# Side-chain changes in a minibinder against ATP synthase subunit epsilon

The target is the epsilon subunit of the F1 portion of ATP synthase from Chloroflexota, or possibly one domain of it. The binding site consists of β-strands and their neighbouring loops.

Target sequence: MGNSINVNIVSPSGEIFSGEADSVLVPGSLGQMTILPKHAAILSSLNKGTITVNTSDGKNTNFVIDSGFIENINDSLTIIIENLSEEQ

Starting sequence of the 68-residue binder: SDDDEIVASLIAQARGLFAIIRSGYKNDRSEEKRREAFKDNKDGIKYALKKIVELIPPDSDIIVFFQD

Folding the sequences together gives this model.
């Protein structure tokens, strides 16, 4: 059970994603970051860009965002976004 | 030391504000309340992260916590 991350992505309109992932790519403030199982605890802001969730079934799910924050602690990754990016 | 206490306080602030925003999804709050929480707390999180990075190089908005 140690090879996945529990991922929860939410926006003000509701939950966008909830599930396990093999990896998550996020547009961190310093550039793209990859969150893998056993990643150190991290809290970061997100730039406008794409979140990519890779699941064990081989699917990649993409979310285009305008801004947000992540917190990863003990393989529990929470992403709060302001809006899915469609240019207000 | 003073710097260690300041950094610990800033980390707690950032995580606390993040938790406030997150709580709106656990407590069945309305979309309007969730947007308000995000708007009210986002700048505080960004400020705290920026100040932590200024005290602990390298220069970034990313905070890595070591629990060991």
């Amino acid at each position: 059970m140690g090879n996945s991350i529990n991922v929860n992505i939410v926006s003000p309109s509701g939950e966008i994603f909830s599930g396990e992932a093999d990896s998550v790519l996020v547009p961190g403030s310093l550039g793209q970051m990859t969150i893998l199982p056993k990643h150190a605890a991290i809290l970061s802001s997100l730039n406008k860009g794409t979140i990519t969730v890779n699941t064990s079934d081989g699917k990649n799910t993409n979310f285009v965002i305008d801004s947000g924050f992540i917190e990863n602690i003990n393989d529990s990754l929470t992403i709060i976004i302001e809006n899915l990016s469609e240019e207000q | 030391s003073d710097d260690d206490e300041i950094v610990a306080s800033l980390i707690a602030q950032a995580r606390g504000l993040f938790a406030i925003i997150r709580s709106g999804y656990k407590n069945d709050r309305s979309e309007e309340k969730r947007r308000e929480a995000f708007k009210d707390n986002k700048d505080g999180i960004k400020y705290a992260l920026k100040k932590i990075v200024e005290l602990i190089p390298p220069d970034s908005d990313i905070i890595v916590f070591f629990q060991d």

The site combines the nonpolar side chains of L43, F69 and I80 with the acidic E71 and E82 and a loop carrying P12. In the starting binder, F18 on helix 1 and F38 on helix 2 both lie against target F69 and I80, while R15 and K42 form salt bridges with target E71 and E82, respectively.

None of these binders has been made or assayed; all structures and outcomes are computed. Each mutant is built on the running best, initially the starting design, and compared with it.

## F18→D/F38→I

Under F18→D/F38→I, the interface is predicted to become far weaker. Binder F18 originally contacts target L43, F69, I70, E71, T78 and I80, and binder F38 contacts F69, I80, I81 and E82. The mutant cannot be placed reliably on the target. A carboxylate among nonpolar side chains and near E71 is probably costly, but its effect cannot be separated from the loss of the ring at 38. Neither change is kept.

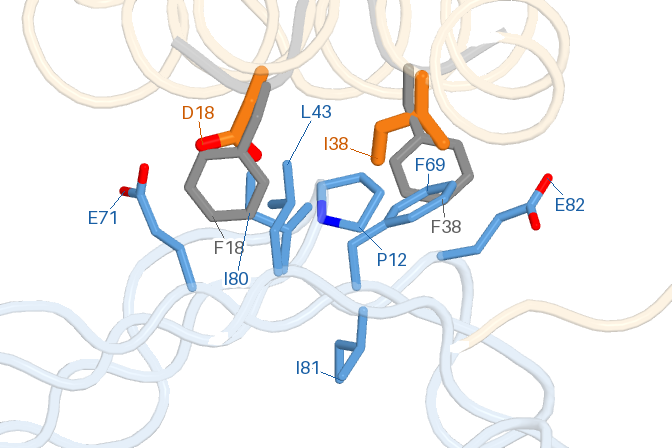
F18→D/F38→I near target L43, F69, E71 and I80, with old side chains in gray, new ones in orange and target residues in blue. In every panel, a dashed line is a polar contact in that particular model; the text goes by what most predictions agree on, which may be fewer bonds.

## R35→Q

With R35→Q, the binder is predicted to hold the target about as tightly as before. On helix 2, R35 rests on target P12 and hydrogen-bonds to N83, whereas glutamine only grazes P12. Binder L49 gains contact with target F69, and binder I62 with A41 and L43. Either the arginine contributes little or these gains offset its loss. R35 is retained.

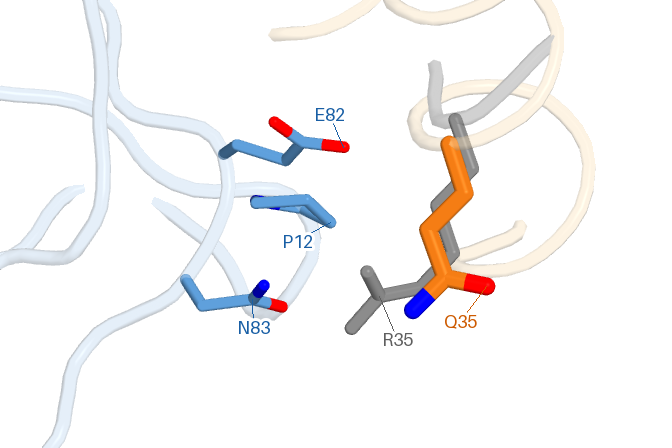
R35→Q beside target P12, E82 and N83.

## F38→R/F65→Y

For F38→R/F65→Y, the prediction is much looser binding. Arginine keeps no stable contact where F38 lay against target F69 and I80. On the binder's strand, tyrosine settles against target I42, which F65 only brushed. The binder shifts, and its E31 and R34 leave target P12. Putting a charge in place of a well-packed ring is the likelier cause, although the pair does not isolate it. Both changes are dropped.

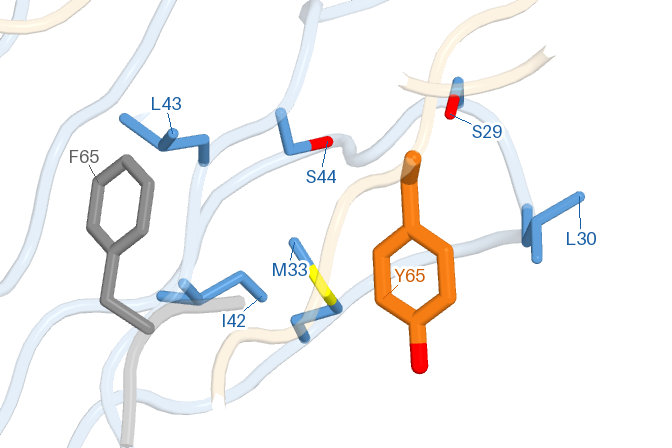
F65→Y near target M33, I42 and L43, with the old binder laid onto the new pose.

## F18→M

Per the model, binding after F18→M moves upward. Methionine keeps this helix 1 position in contact with target F69, I70, E71 and I80, but gives up L43 and T78. Binder R15 now lies against target L43 and E71, and binder R22 reaches N8, while binder L49 loses S44. A flexible nonpolar chain may fit here better than a rigid ring and leave room for its neighbours. This mutant becomes the running best.

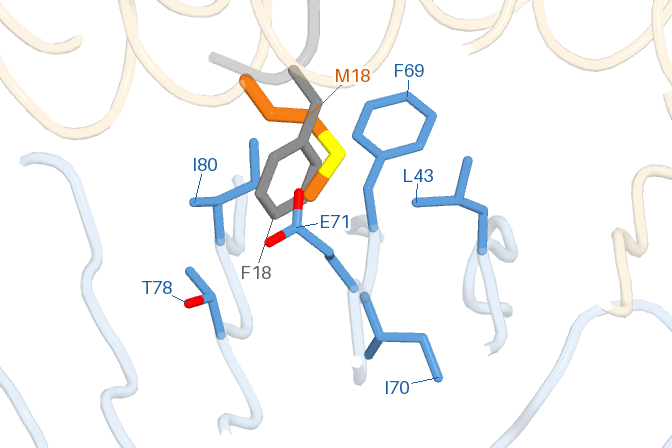
F18→M among target L43, F69, E71, T78 and I80.

## F65→W

The F65→W mutant shows essentially unchanged predicted binding. In the running best, binder F65 contacts target L30, M33, I42 and S44, and its backbone hydrogen-bonds to those of L43 and S45. Tryptophan exchanges I42 for G31 and preserves the rest. The intact strand pairing may explain why the larger ring makes little difference. F65 stays.

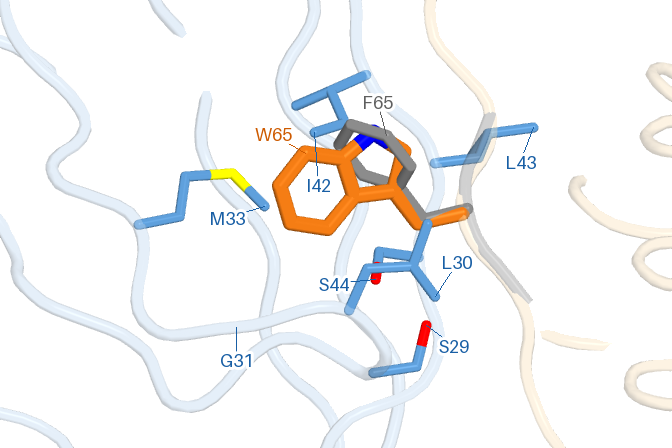
F65→W beside target L30, G31, M33, I42 and S44.

## I21→L/K46→L

Under I21→L/K46→L, the modelled interface becomes weaker. Position 21 on helix 1 touches target I80 with either side chain, but position 46 on helix 2 moves from target F69 to E82. The binder shifts, gaining a salt bridge from its K26 to target E15 while losing contacts that include R15 with target L43 and the R22 hydrogen bond to target N8. Leucine is a poor partner for a carboxylate, though either change could drive the shift. Neither is carried forward.

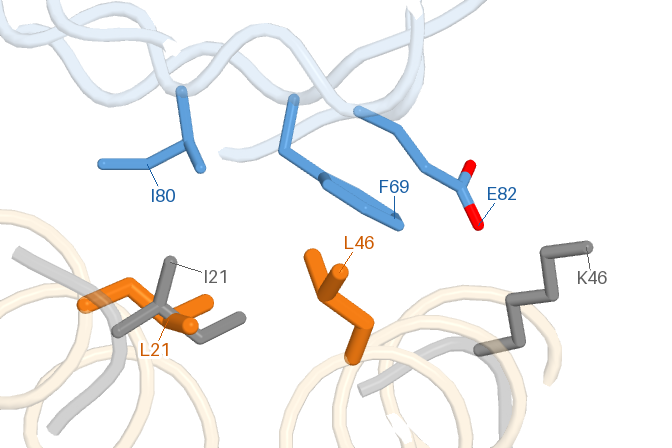
I21→L/K46→L with target F69, I80 and E82.

## E31→W/R34→Y

With E31→W/R34→Y, the binder is expected to bind far less tightly. Both positions lie on helix 2, where E31 contacts target P12 and S13, and R34 rests on P12 and hydrogen-bonds to its backbone. No dependable binding arrangement emerges for the mutant. The two large rings may crowd this target loop, and the running best stands.

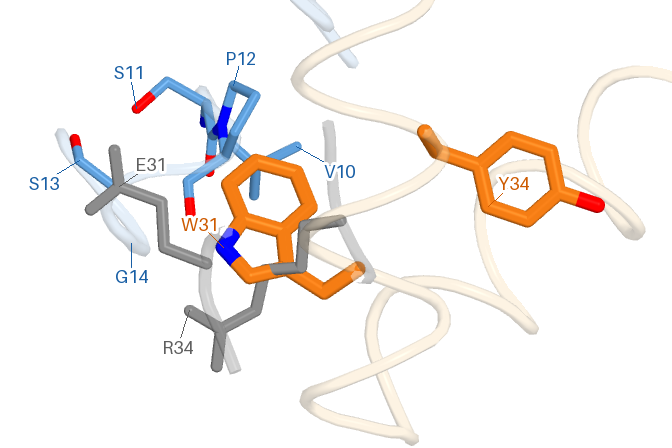
E31→W/R34→Y near target V10 through G14, with the mutant laid onto the earlier design's pose.

## E31→Y/F38→L

For E31→Y/F38→L, computed binding is much looser. The changes replace the glutamate beside target P12 and S13 and the ring against target F69 and I80. The mutant's position is too uncertain to assign new contacts. Added bulk at 31, reduced nonpolar surface at 38, or both could be responsible. The pair is discarded.

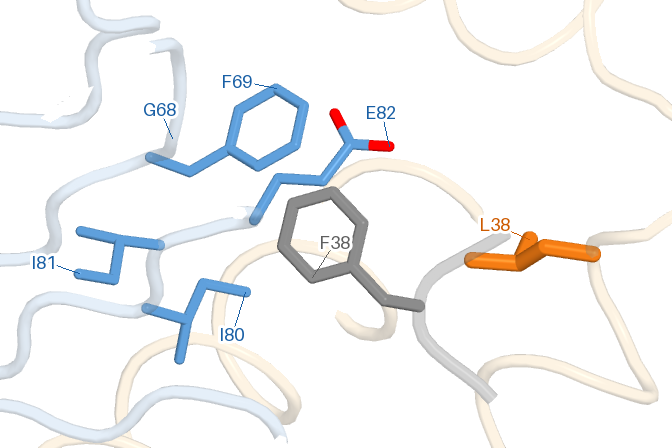
F38→L near target F69, I80 and E82, with the mutant laid onto the earlier design's pose.

## E31→F

Per the model, binding after E31→F falls steeply. Glutamate fits against target P12 and S13, whereas phenylalanine leaves the binder without a well-defined placement. This single change suggests that an aromatic ring at 31 is disruptive on its own, and may account for much of the loss in the two preceding mutants. It does not distinguish the effect of shape from that of losing the charge. E31 is retained.

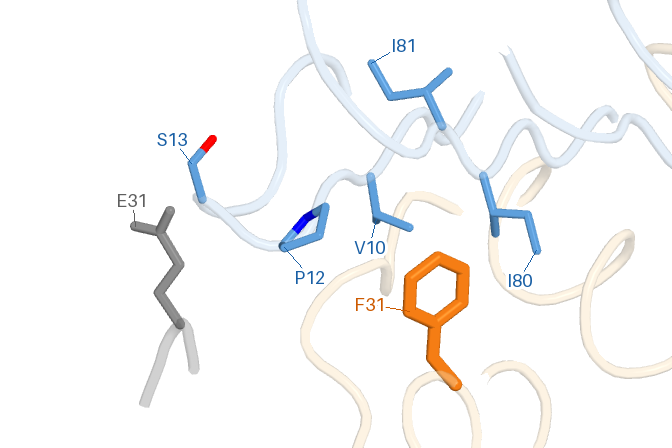
E31→F near target V10, P12 and S13, with the mutant laid onto the earlier design's pose.

## F66→S

The F66→S mutant shows reduced predicted binding. F66, in the loop after the binder's strand, only skims target S29 and S45. Serine makes a backbone hydrogen bond to S29, and binder Q67 gains one to S45. However, binder F65 loses its backbone pairing with target S45, and binder V64 loses contact with L43. The phenylalanine may therefore help indirectly by positioning the strand, and it stays.

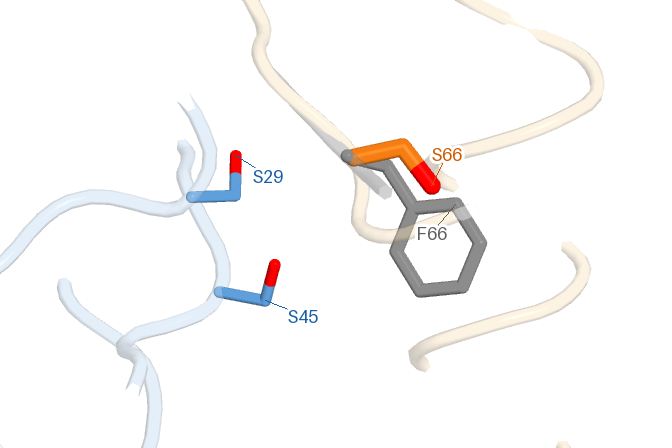
F66→S beside target S29 and S45.

## Y25→R/I45→W

Under Y25→R/I45→W, the interface is predicted to weaken greatly. In the running best, Y25 on helix 1 contacts target V10, and I45 on helix 2 contacts target F69. The mutant yields no trustworthy complex. Arginine brings charge to a nonpolar contact and tryptophan may be too large beside F69, but their shares of the loss are unknown. Neither is kept.

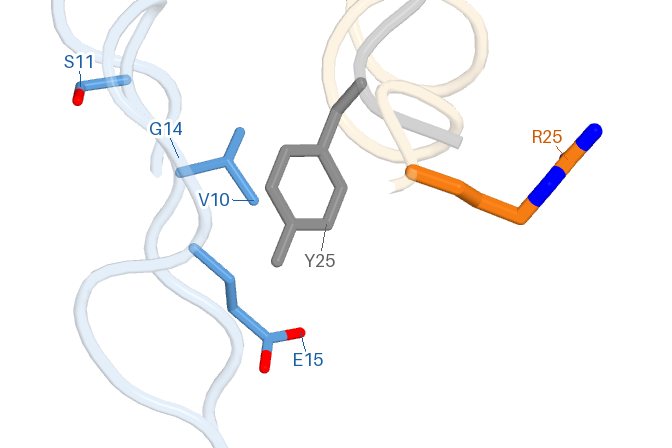
Y25→R near target V10, S11, G14 and E15, with the mutant laid onto the earlier design's pose.

## D61→L/I62→V

With D61→L/I62→V, the modelled binder holds the target far less tightly. In the loop before the binder's strand, D61 has a marginal contact with target A41, and leucine finds no lasting partner. I62 lies against target A41 and L43, whereas valine meets I42. Despite gains on the helices, binder I63 and V64 lose target I42 and L43, respectively, and binder R22 loses N8. The pair may disturb how the strand is seated, and it is dropped.

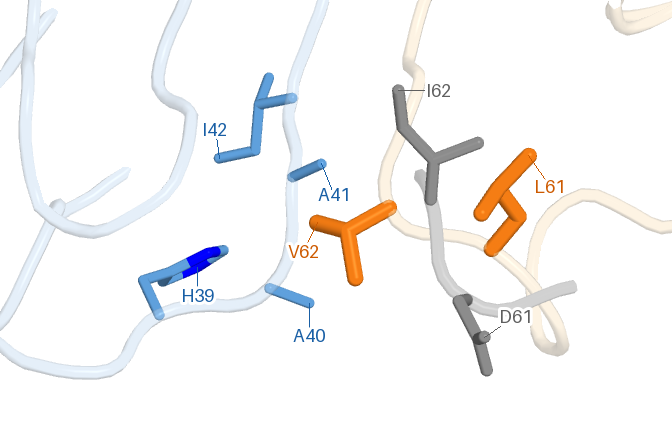
D61→L/I62→V near target H39 through I42, with the old binder laid onto the new pose.

## R35→K/Q67→N

For R35→K/Q67→N, predicted binding is much like that of the running best. Lysine keeps the helix 2 contact with target P12 but lacks arginine's hydrogen bonds to N83 and the E82 backbone. In the binder's terminal loop, asparagine touches target S29 as well as L30. Together with R35→Q, this suggests that the hydrogen bonds from position 35 add little. The running best is unchanged.

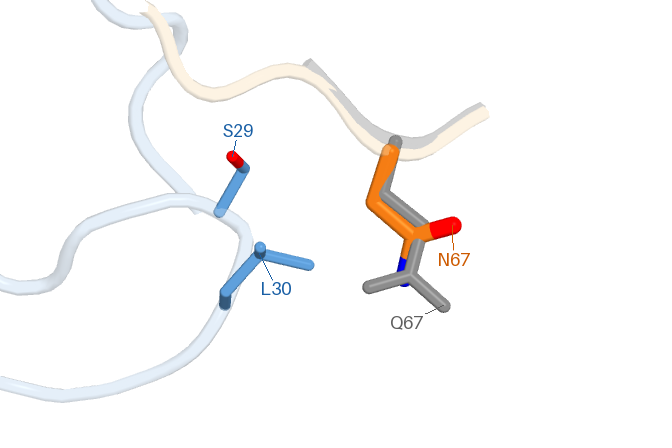
Q67→N beside target S29 and L30.

## R34→F

Per the model, binding after R34→F moves neither up nor down appreciably. Phenylalanine gives up the hydrogen bond from helix 2 to the target P12 backbone and spreads across V10, S11, P12 and I80. The wider nonpolar contact may roughly repay the lost bond. A ring is thus tolerated at 34, which points further to position 31 as the problem in E31→W/R34→Y. R34 stays.

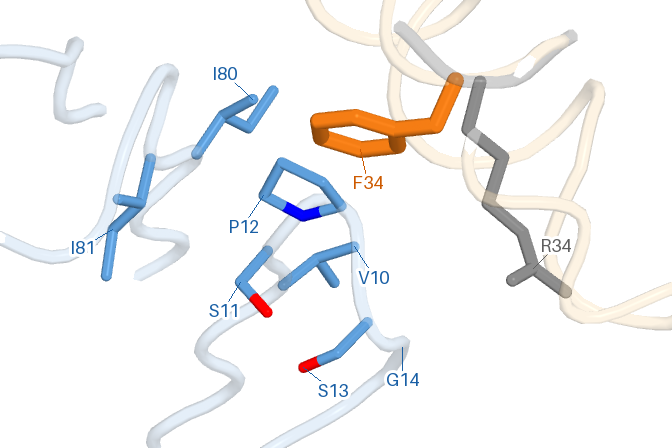
R34→F among target V10, S11, P12 and I80.

## I63→Q

The I63→Q mutant shows improved predicted binding. Either residue pairs the binder's strand with the backbone of target A41 and L43. Glutamine lacks isoleucine's contact with target I42 in this model, and binder F65 loses target L30, so the contacts do not explain the gain. A polar side chain may simply suit a strand edge near solvent. This mutant, which also carries M18, becomes the running best.

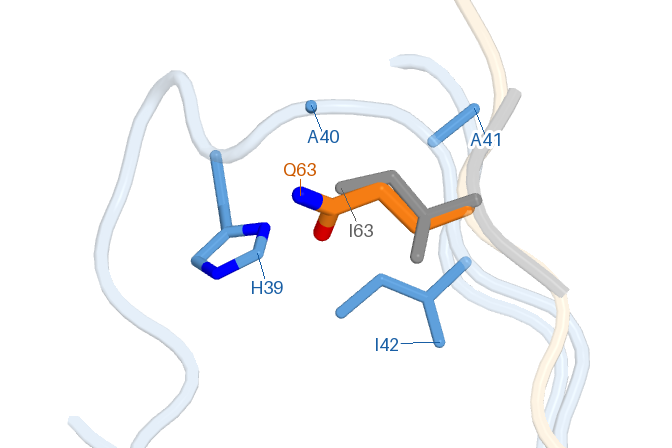
I63→Q beside target H39, A40, A41 and I42.

## E31→W/I45→Y

Under E31→W/I45→Y, the computed interface becomes far weaker. These helix 2 positions previously touch target P12 and S13 (from E31) and F69 (from I45), and the mutant has no reliable placement. The outcome matches every other aromatic substitution at 31, so it says little about tyrosine at 45. Both changes are discarded.

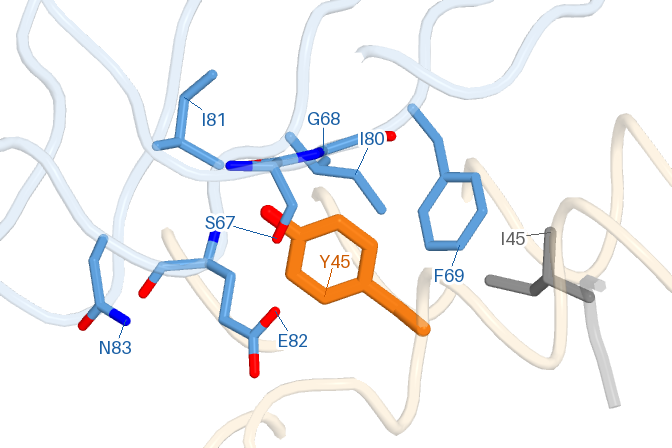
I45→Y near target G68, F69 and E82, with the mutant laid onto the earlier design's pose.

## E31→I/F65→H

With E31→I/F65→H, the binder is predicted to bind more tightly. Isoleucine keeps target P12 and releases S13. Histidine preserves the strand's backbone bonds and its contacts with target M33, I42 and S44, and adds L30. Binder Y25 loses target G14 but gains P12, I80 and a hydrogen bond to the I81 backbone, while binder R35 loses its bond to N83.

Neither change can be credited alone. Position 31 evidently need not be charged, however, so the losses with aromatic residues there more likely reflect size or shape. Both changes are kept.

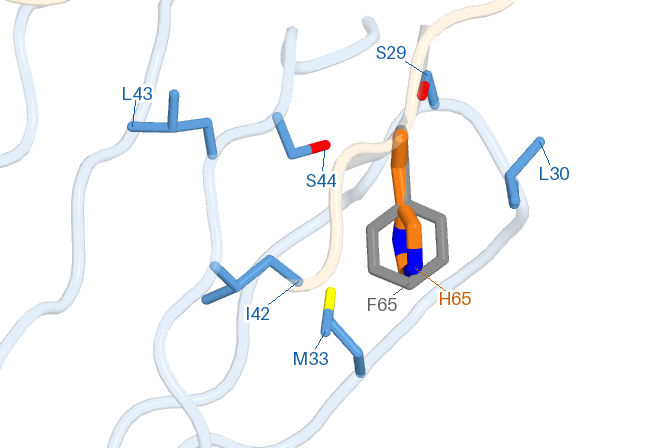
F65→H among target L30, M33, I42 and S44.

## The overall best design

The best design carries F18→M/E31→I/I63→Q/F65→H. Its predicted binding is far better than that of the start, and its interface is modelled with confidence.

Final sequence: SDDDEIVASLIAQARGLMAIIRSGYKNDRSIEKRREAFKDNKDGIKYALKKIVELIPPDSDIQVHFQD

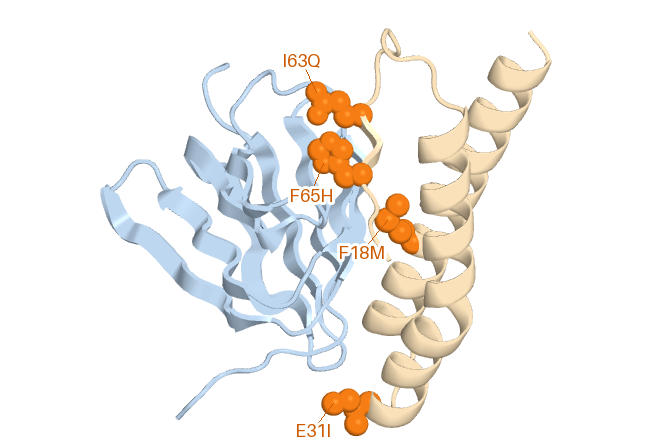
The whole final complex, with the target in pale blue, the binder in pale orange and side chains that differ from the start as orange spheres.

## What this target wants from a binder

The predictions favor nonpolar cover over target L43, F69 and I80, supplied by binder M18, I21, F38, I45 and L49. Methionine is preferred to phenylalanine at 18. Phenylalanine is the safest choice at 38, although its replacements occur only alongside other changes. Around this core, binder R15 and K42 pair with target E71 and E82, and R22 hydrogen-bonds to target N8; these three are not varied. Near target P12, the favored design has tyrosine at 25 and isoleucine at 31, while 34 accepts arginine or phenylalanine and 35 accepts arginine, lysine or glutamine.

The predictions also favor a binder strand whose backbone pairs with target A41, L43 and S45, with glutamine at 63, a ring such as histidine at 65, and the flanking D61, I62 and F66 preserved. They argue against aromatic residues at 31 and serine at 66. On the less direct evidence of paired changes, they also discourage charge at 18, 25 or 38 and large rings at 45.